Side-chain replacements in an antibody Fv against a DUF4156 domain-containing protein

A loop aspartate, met by both a lysine and an arginine of the starting antibody Fv, marked the site on this DUF4156 domain-containing protein from Alphaproteobacteria. All structures and binding changes described here were computed, not measured.

Target sequence: MSKPPMRPLRSLARAALVVLALSLGGCSRDYFFEGNEYSNPMTVNRIKDLYRARDTCLAKNAVASDTSNSDVASIARAVALSCGAETDRLITATNVDRDPKVTLAIRNDTDQRATLYVMRAQR

Starting design: VH: QVQLVQSGAEVKKPGASVKVSCKAFGYTFTKFYMHWVRQAPGQGLEWVGWINPDSGTTNYAQKFQGRVTMTRDTSISTAYMELSRLRSDDTAVYYCARKLRISRYFDIWGQGTMVTVSS VL: DIQMTQSPSSVSASVGDRVTIACRASESIFNELNWYQQRPGKAPQLLIYAASSLASGVPSRFSGSGSGTDFTLTINSLQPEDFATYYCQQQYRLPRTFGGGTKLEIK

Predicted starting complex, target first:
């Protein structure tokens, strides 16, 4: 029995990464999504679009970064700060009750994703 | 069955405190915000605040800041609202209402607790 | 705070009538408006969310419309069980604020 080509596995990994980012929706399964209990599909789609916009901004700024005199952590912090408007829009849409735990979770996720994009851009 | 069951009616004098309980049944207590809303007799609805039962974090309406304390006991799936320095215009039915974190509405309400403040 | 203004404060109607209730927000709340029904002596119950989406189990004679600052609840073919007080509520910002209510009475 032959194995399927590696392309499906890489596509699944990319889909899993996107699904993980959406399912984390604030870095916890408990805070945004609980099974099929969404009340408004348009709100869900807006949140997905806002995560994508934040991640696009992070990836773009990670590629544009000058790495000649800075470590990954310093560059990632600058990249995250450059995407503050996108992150703030995401927080506003997801944190309707102004829970500081949710705000912190989204900012931590943003820092982690910025670090990943910076590391990828340096390869 | 999902429901919220509140403590019984209270009669208090001005200057006293009252603590209303709200026990959750049929769902994971820590996954939903618990909001408190009051209704004076013959009047409309007024939001008091919320508690996140997972973290214990609270947010109070400015009108109640300094007089209201919201707590919870996750071992018995119960939220509490304590209102201090009561005055006659605190006379109202106090409701707890649950909200999923991302939802835009209160889906389950307690039956209400009448608090009467009179001399 | 976002102020919610309902009109009328009361309405008298007969079974079978069409009733409309207005709600105005003091600033744009987009579609972040809910309608609750409260029968005498009972807790409020969700009727409509996101301005126009019916909650589970709500009869199709209820409808909501509007966006921005101006919203309407419509009850087509009024039934005896619809005599209650109706509240709009904005979900856009804290503090959550409610309209003053509209009491629907039988004529």
């Amino acid at each position: 029995m032959s194995k399927p080509p590696m392309r499906p596995l890489r596509s699944l990994a990319r889909a899993a990464l996107v699904v993980l980012a959406l399912s984390l929706g604030g870095c916890s399964r408990d805070y945004f999504f609980e099974g099929n209990e969404y009340s408004n599909p348009m709100t869900v789609n807006r949140i997905k679009d806002l995560y994508r916009a934040r991640d696009t901004c992070l990836a773009k700024n990670a590629v544009a970064s000058d790495t000649s005199n800075s470590d990954v952590a310093s560059i990632a912090r600058a990249v995250a700060l450059s995407c503050g408007a996108e992150t703030d829009r995401l927080i506003t849409a997801t944190n309707v009750d102004r829970d500081p735990k949710v705000t912190l979770a989204i900012r931590n996720d943003t820092d982690q994703r910025a670090t990943l994009y910076v590391m990828r851009a340096q390869r | 069955q999902v429901q919220l069951v509140q403590s019984g009616a209270e009669v208090k004098k001005p200057g006293a405190s009252v603590k209303v309980s709200c026990k959750a049944f049929g769902y994971t207590f820590t996954k939903f915000y618990m909001h408190w809303v009051r209704q004076a007799p013959g009047q409309g609805l007024e939001w008091v605040g919320w508690i996140n039962p997972d973290s214990g974090t609270t947010n109070y309406a400015q009108k109640f800041q300094g007089r209201v304390t919201m707590t919870r006991d996750t071992s018995i799936s119960t939220a509490y609202m304590e209102l201090s320095r009561l005055r006659s215009d605190d006379t109202a039915v106090y409701y707890c209402a649950r909200k999923l974190r991302i939802s835009r509405y209160f889906d389950i309400w307690g039956q209400g607790t009448m608090v009467t403040v009179s001399s | 705070d976002i102020q919610m203004t309902q009109s009328p404060s009361s309405v008298s109607a007969s079974v079978g009538d069409r009733v409309t209730i207005a709600c105005r927000a003091s600033e744009s709340i987009f579609n972040e408006l809910n309608w609750y029904q409260q029968r005498p002596g009972k807790a409020p119950q969700l009727l409509i969310y996101a301005a126009s989406s019916l909650a589970s189990g709500v009869p199709s004679r209820f409808s909501g419309s509007g966006s921005g600052t101006d919203f309407t609840l419509t009850i087509n073919s009024l039934q005896p069980e619809d005599f209650a007080t109706y509240y709009c509520q904005q979900q856009y910002r804290l503090p959550r604020t409610f309209g003053g209510g509209t009491k629907l009475e039988i004529k």

Numbering is sequential along each chain, and binder residues are labelled heavy or light.

The first replacement, heavy F32->R, altered a CDR-H1 residue with no steady target contact. What it produced was weaker predicted binding, and it was dropped. The variant could not be placed reliably on the target, so contacts offered no explanation.

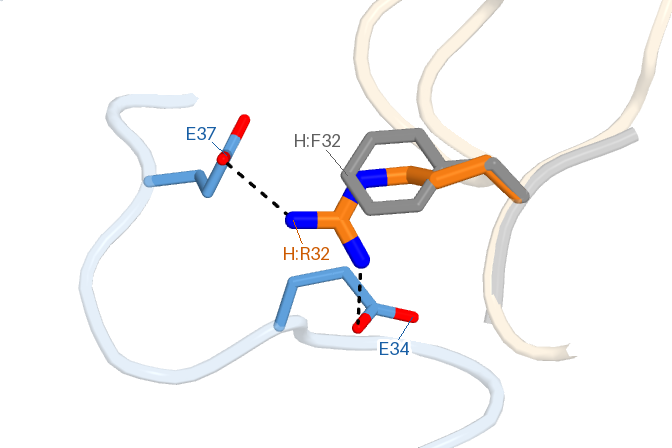
Heavy F32->R is shown near target E34 and E37, with the old side chain gray, the new one orange and target residues blue. These views use one predicted model apiece and draw its polar contacts as dashes; a bond that most other predictions lack is treated as absent in the text.

Heavy I102->T changed a CDR-H3 residue that lay against target F32, F33 and I47. Its predicted effect was improved target engagement, and this variant became the working design. The threonine rested on target F33 and Y38, while light N31 reached target M42 and light E32 hydrogen-bonded to target T43. Heavy K31 left target E34. The smaller, more polar side chain may have let the loop settle differently and brought the light chain closer.

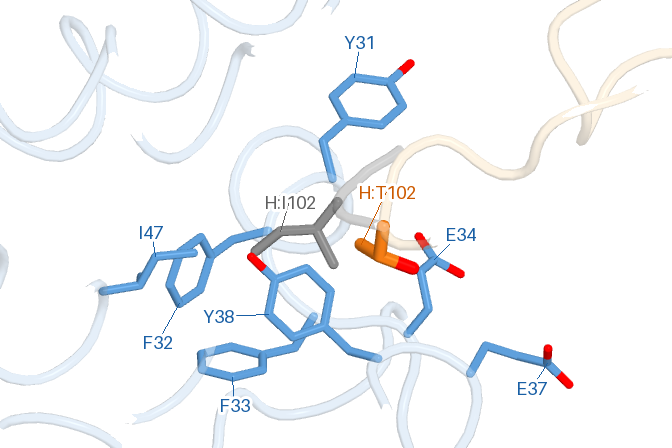
Heavy I102->T is shown with target F32, F33, Y38 and I47.

Light Q91->W replaced a CDR-L3 glutamine that grazed target V96. Given this replacement, the binder was expected to bind better, and it was kept. The tryptophan lay against target V96 and hydrogen-bonded to target D97, probably because an indole offers both a broad face and a donor. Hydrogen bonds also formed from heavy R101 to target Y31 and from light E32 to target N40.

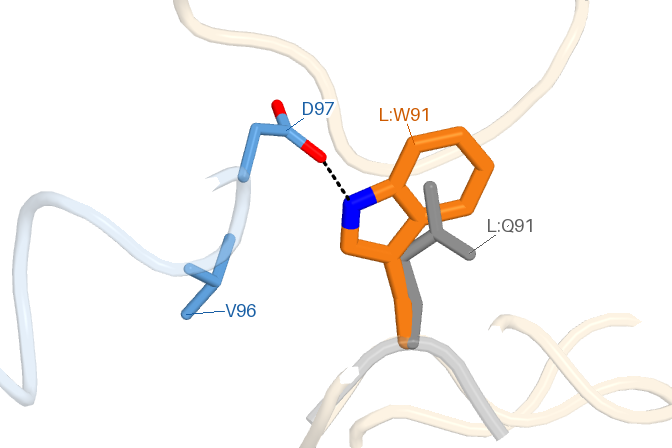
Light Q91->W is shown with target V96 and D97.

Two changes were then made together, heavy Y105->A and light E32->K. The CDR-H3 tyrosine had brushed target S39, while the CDR-L1 glutamate had hydrogen-bonded to target N40 and T43 and formed a salt bridge with target R46. The computed outcome was a steep decline, and neither was kept. No reliable pose emerged. A lysine would plausibly repel target R46, although the two replacements were not separated.

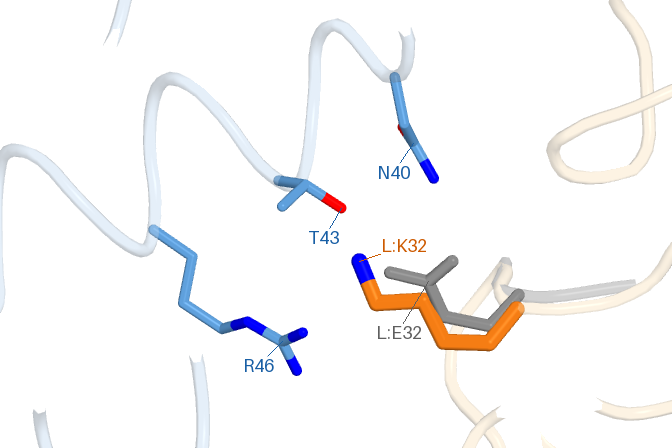
Light E32->K is shown with target N40, T43 and R46, the variant overlaid on the earlier pose.

Heavy S55->T, at a CDR-H2 serine just touching target K101, was paired with light E32->L, which removed the same glutamate. The variant looked like a far worse binder than the working design in prediction. It adopted a different pose, with the leucine against target V72 and M119 and the threonine lacking a steady partner. Loss of the polar anchor may have allowed this shift, though neither replacement was tested alone.

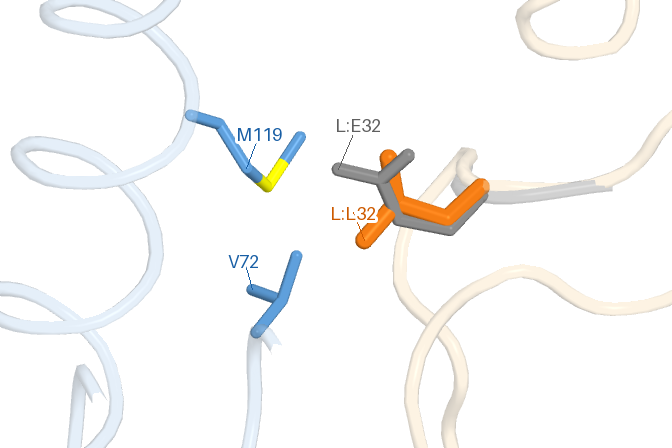
Light E32->L is shown with target V72 and M119, the earlier binder overlaid on the variant's pose.

Light R96->F removed a CDR-L3 arginine that paired with target D97 and hydrogen-bonded to the backbone of target V96. What this produced was much weaker modelled binding. The phenylalanine still touched both residues, but packing apparently could not substitute for charge and hydrogen bonding. Heavy-chain bonds to target D30 and Y31 also disappeared.

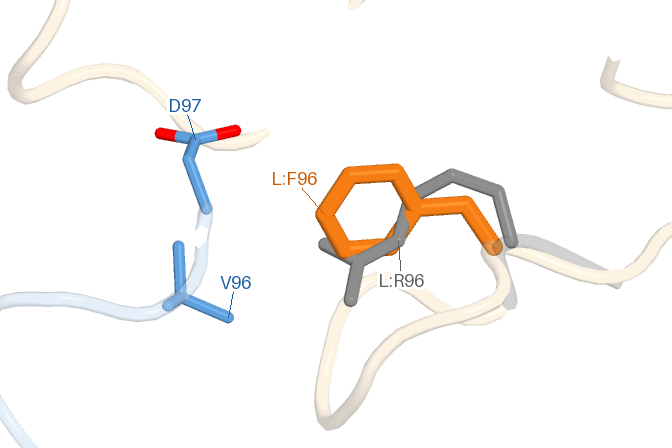
Light R96->F is shown with target V96 and D97.

Heavy K31->Y replaced a CDR-H1 lysine that, in the working design, formed a salt bridge with target D30. The effect on predicted engagement was a large reduction. The tyrosine found no steady partner, and heavy D54 and R101 lost their hydrogen bonds to target Y31. The charge pair may have held this target loop in place for neighbouring contacts.

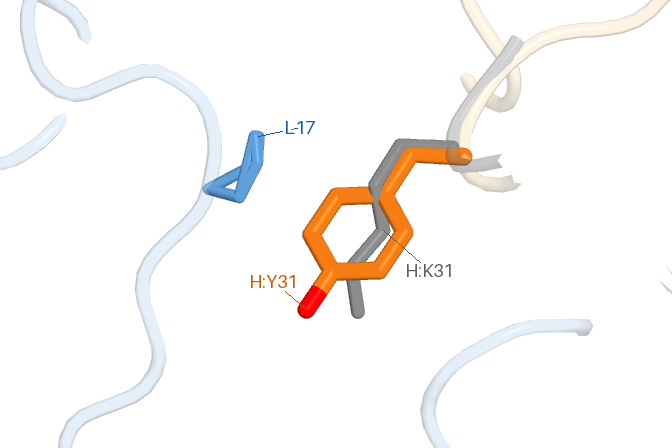
Heavy K31->Y is shown with target L17, the earlier binder overlaid on the variant's pose.

Heavy R101->Y and heavy Y105->N came together in CDR-H3. The arginine had hydrogen-bonded to target Y31 and leaned on target Y31 and F33, and the tyrosine had skimmed target S39. With both replacements, the binder was expected to bind worse, and they were set aside. The new tyrosine touched target L20, Y31 and V102, and the asparagine bonded to the backbone of target Y38. These gains perhaps failed to offset the lost links from heavy K31 to target D30 and from heavy T102 to target E37.

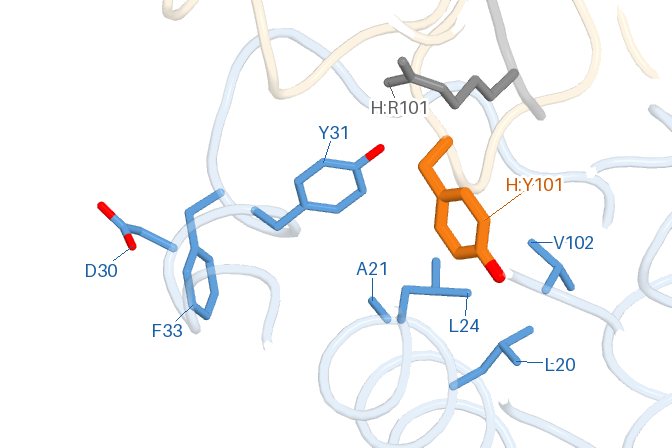
Heavy R101->Y is shown with target L20, Y31, F33 and V102.

Another change, heavy K31->I, was made at the lysine paired with target D30. The predicted outcome was a sharp decline. Isoleucine made no lasting contact, and heavy R101 again lost its hydrogen bond to target Y31. Since aromatic and aliphatic replacements fared alike, the missing positive charge was the likely cause.

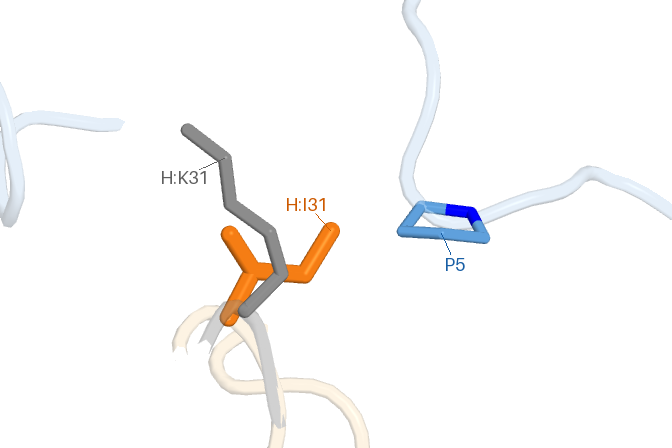
Heavy K31->I is shown with target P5, the earlier binder overlaid on the variant's pose.

Light N31->D and light E32->D altered adjacent CDR-L1 residues, the first contacting target N40 and M42 and the second target N40, T43 and R46. As modelled, this variant looked much worse than the working design. Light D31 touched target N40 and M42 and hydrogen-bonded to target T43, which light D32 scarcely reached. Charge at light position 32 may be insufficient without glutamate's length, although the added acid next door could also have contributed.

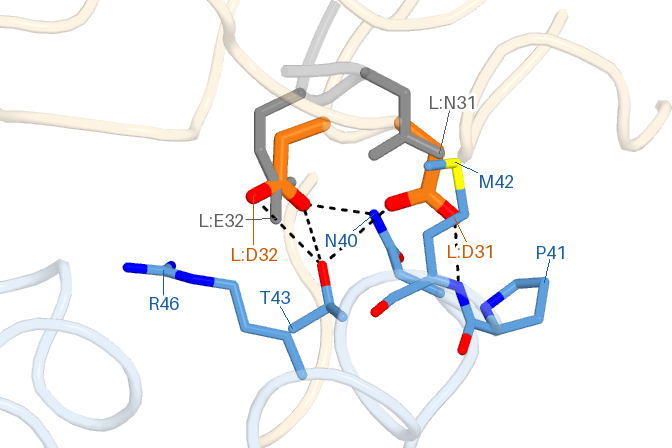
Light N31->D and light E32->D are shown with target N40, M42, T43 and R46.

Heavy K99->Y removed a CDR-H3 salt bridge to target D97, and the accompanying light N31->M replaced a residue that hydrogen-bonded to target N40 and touched target M42. What the pair produced was far weaker predicted binding. The tyrosine hydrogen-bonded to target D97, and the methionine retained only target M42. Heavy-chain bonds to target D30 and Y31 were also lost, so a thinner polar network may have been responsible, with neither replacement singled out.

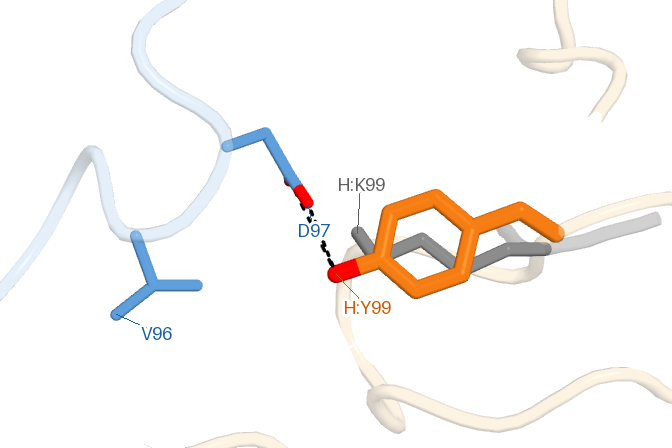
Heavy K99->Y is shown with target V96 and D97.

Heavy S55->D changed the serine that lightly touched target K101. Computed engagement was reduced relative to the working design. The aspartate formed a salt bridge with target K101, but heavy N52 lost its hydrogen bond to target D99. The new charge pair may have been worth less than the arrangement it disturbed.

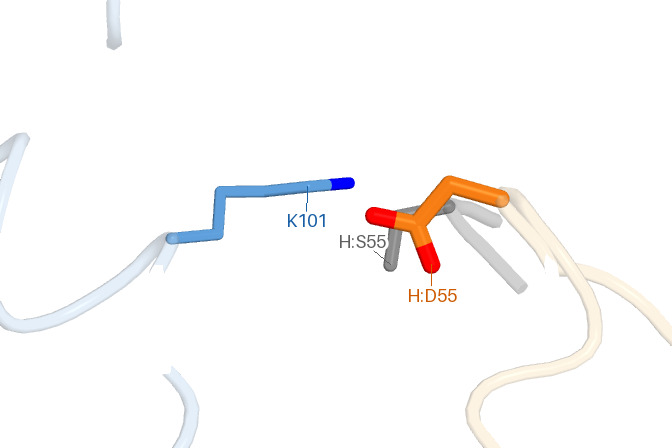
Heavy S55->D is shown with target K101.

Light E32->H, made alone, replaced the glutamate bonded to target N40, T43 and R46. Given histidine there, the binder was expected to bind far worse. No dependable pose was found. Histidine lacks the negative charge that complements target R46, and the result suggested that the glutamate mattered in its own right.

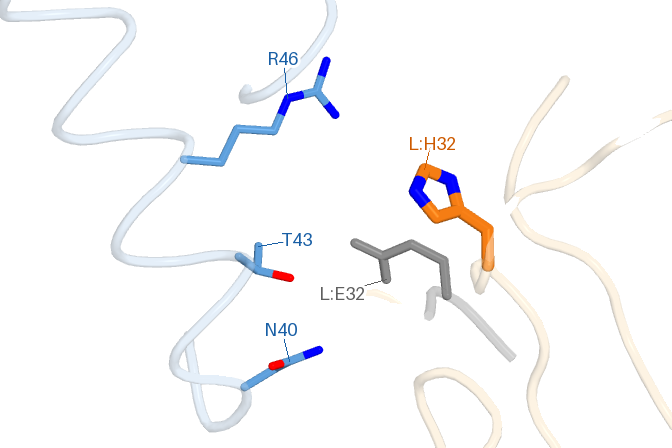
Light E32->H is shown with target N40, T43 and R46.

Heavy K99->E was made together with light F30->Y. The lysine had paired with target D97, and the CDR-L1 phenylalanine had grazed target R46. The predicted outcome was an improvement, and both entered the working design. The glutamate sat near the like-charged target D97, and the tyrosine still only grazed target R46. Heavy T102 gained a backbone-to-backbone hydrogen bond with target S39, heavy R104 no longer lay close to the like-charged target R46, and light W91 lost its packing against target V96. The direct contacts did not explain the gain, and neither replacement could be credited alone.

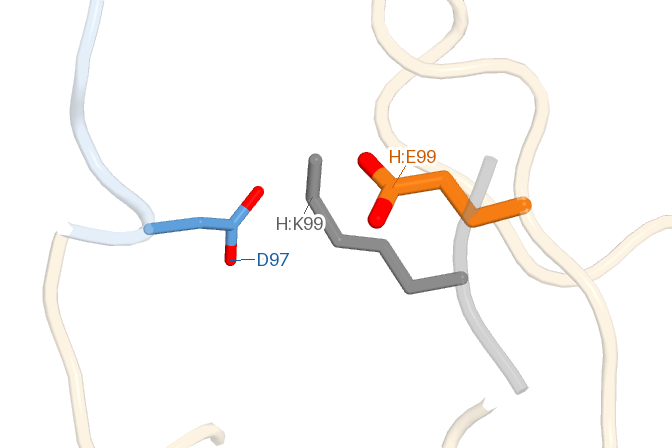
Heavy K99->E is shown with target D97.

The best design overall carried heavy K99->E, heavy I102->T, light F30->Y and light Q91->W. Its predicted binding was far better than that of the start, and its interface was modelled with moderate confidence.

Final design: VH: QVQLVQSGAEVKKPGASVKVSCKAFGYTFTKFYMHWVRQAPGQGLEWVGWINPDSGTTNYAQKFQGRVTMTRDTSISTAYMELSRLRSDDTAVYYCARELRTSRYFDIWGQGTMVTVSS VL: DIQMTQSPSSVSASVGDRVTIACRASESIYNELNWYQQRPGKAPQLLIYAASSLASGVPSRFSGSGSGTDFTLTINSLQPEDFATYYCQQWYRLPRTFGGGTKLEIK

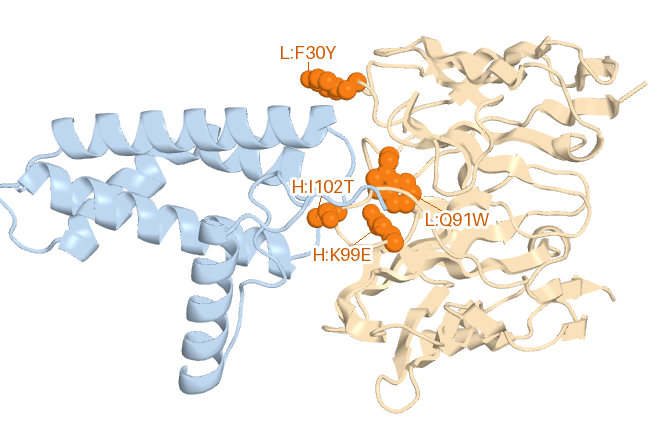
The final complex is shown with the target pale blue, the binder pale orange and side chains that differ from the start as orange spheres.

The predictions favored a binder with three charged anchors: lysine at heavy 31 for target D30, arginine at light 96 for target D97, and glutamate at light 32 for the polar patch around target T43. Around these, heavy Y33 and W50 lay against target D97 and D99, and heavy N52, D54 and R101 hydrogen-bonded to target Y31. Small, polar threonine was preferred to isoleucine at heavy 102, and tryptophan to glutamine at light 91. Heavy 99 did not need a positive charge, although glutamate there was supported only alongside light Y30. The predictions argued against hydrophobic replacements at the anchors, against variants that shortened, neutralized or reversed the acid at light 32, and against new contacts gained at the cost of existing bonds to target D30, Y31 or D99.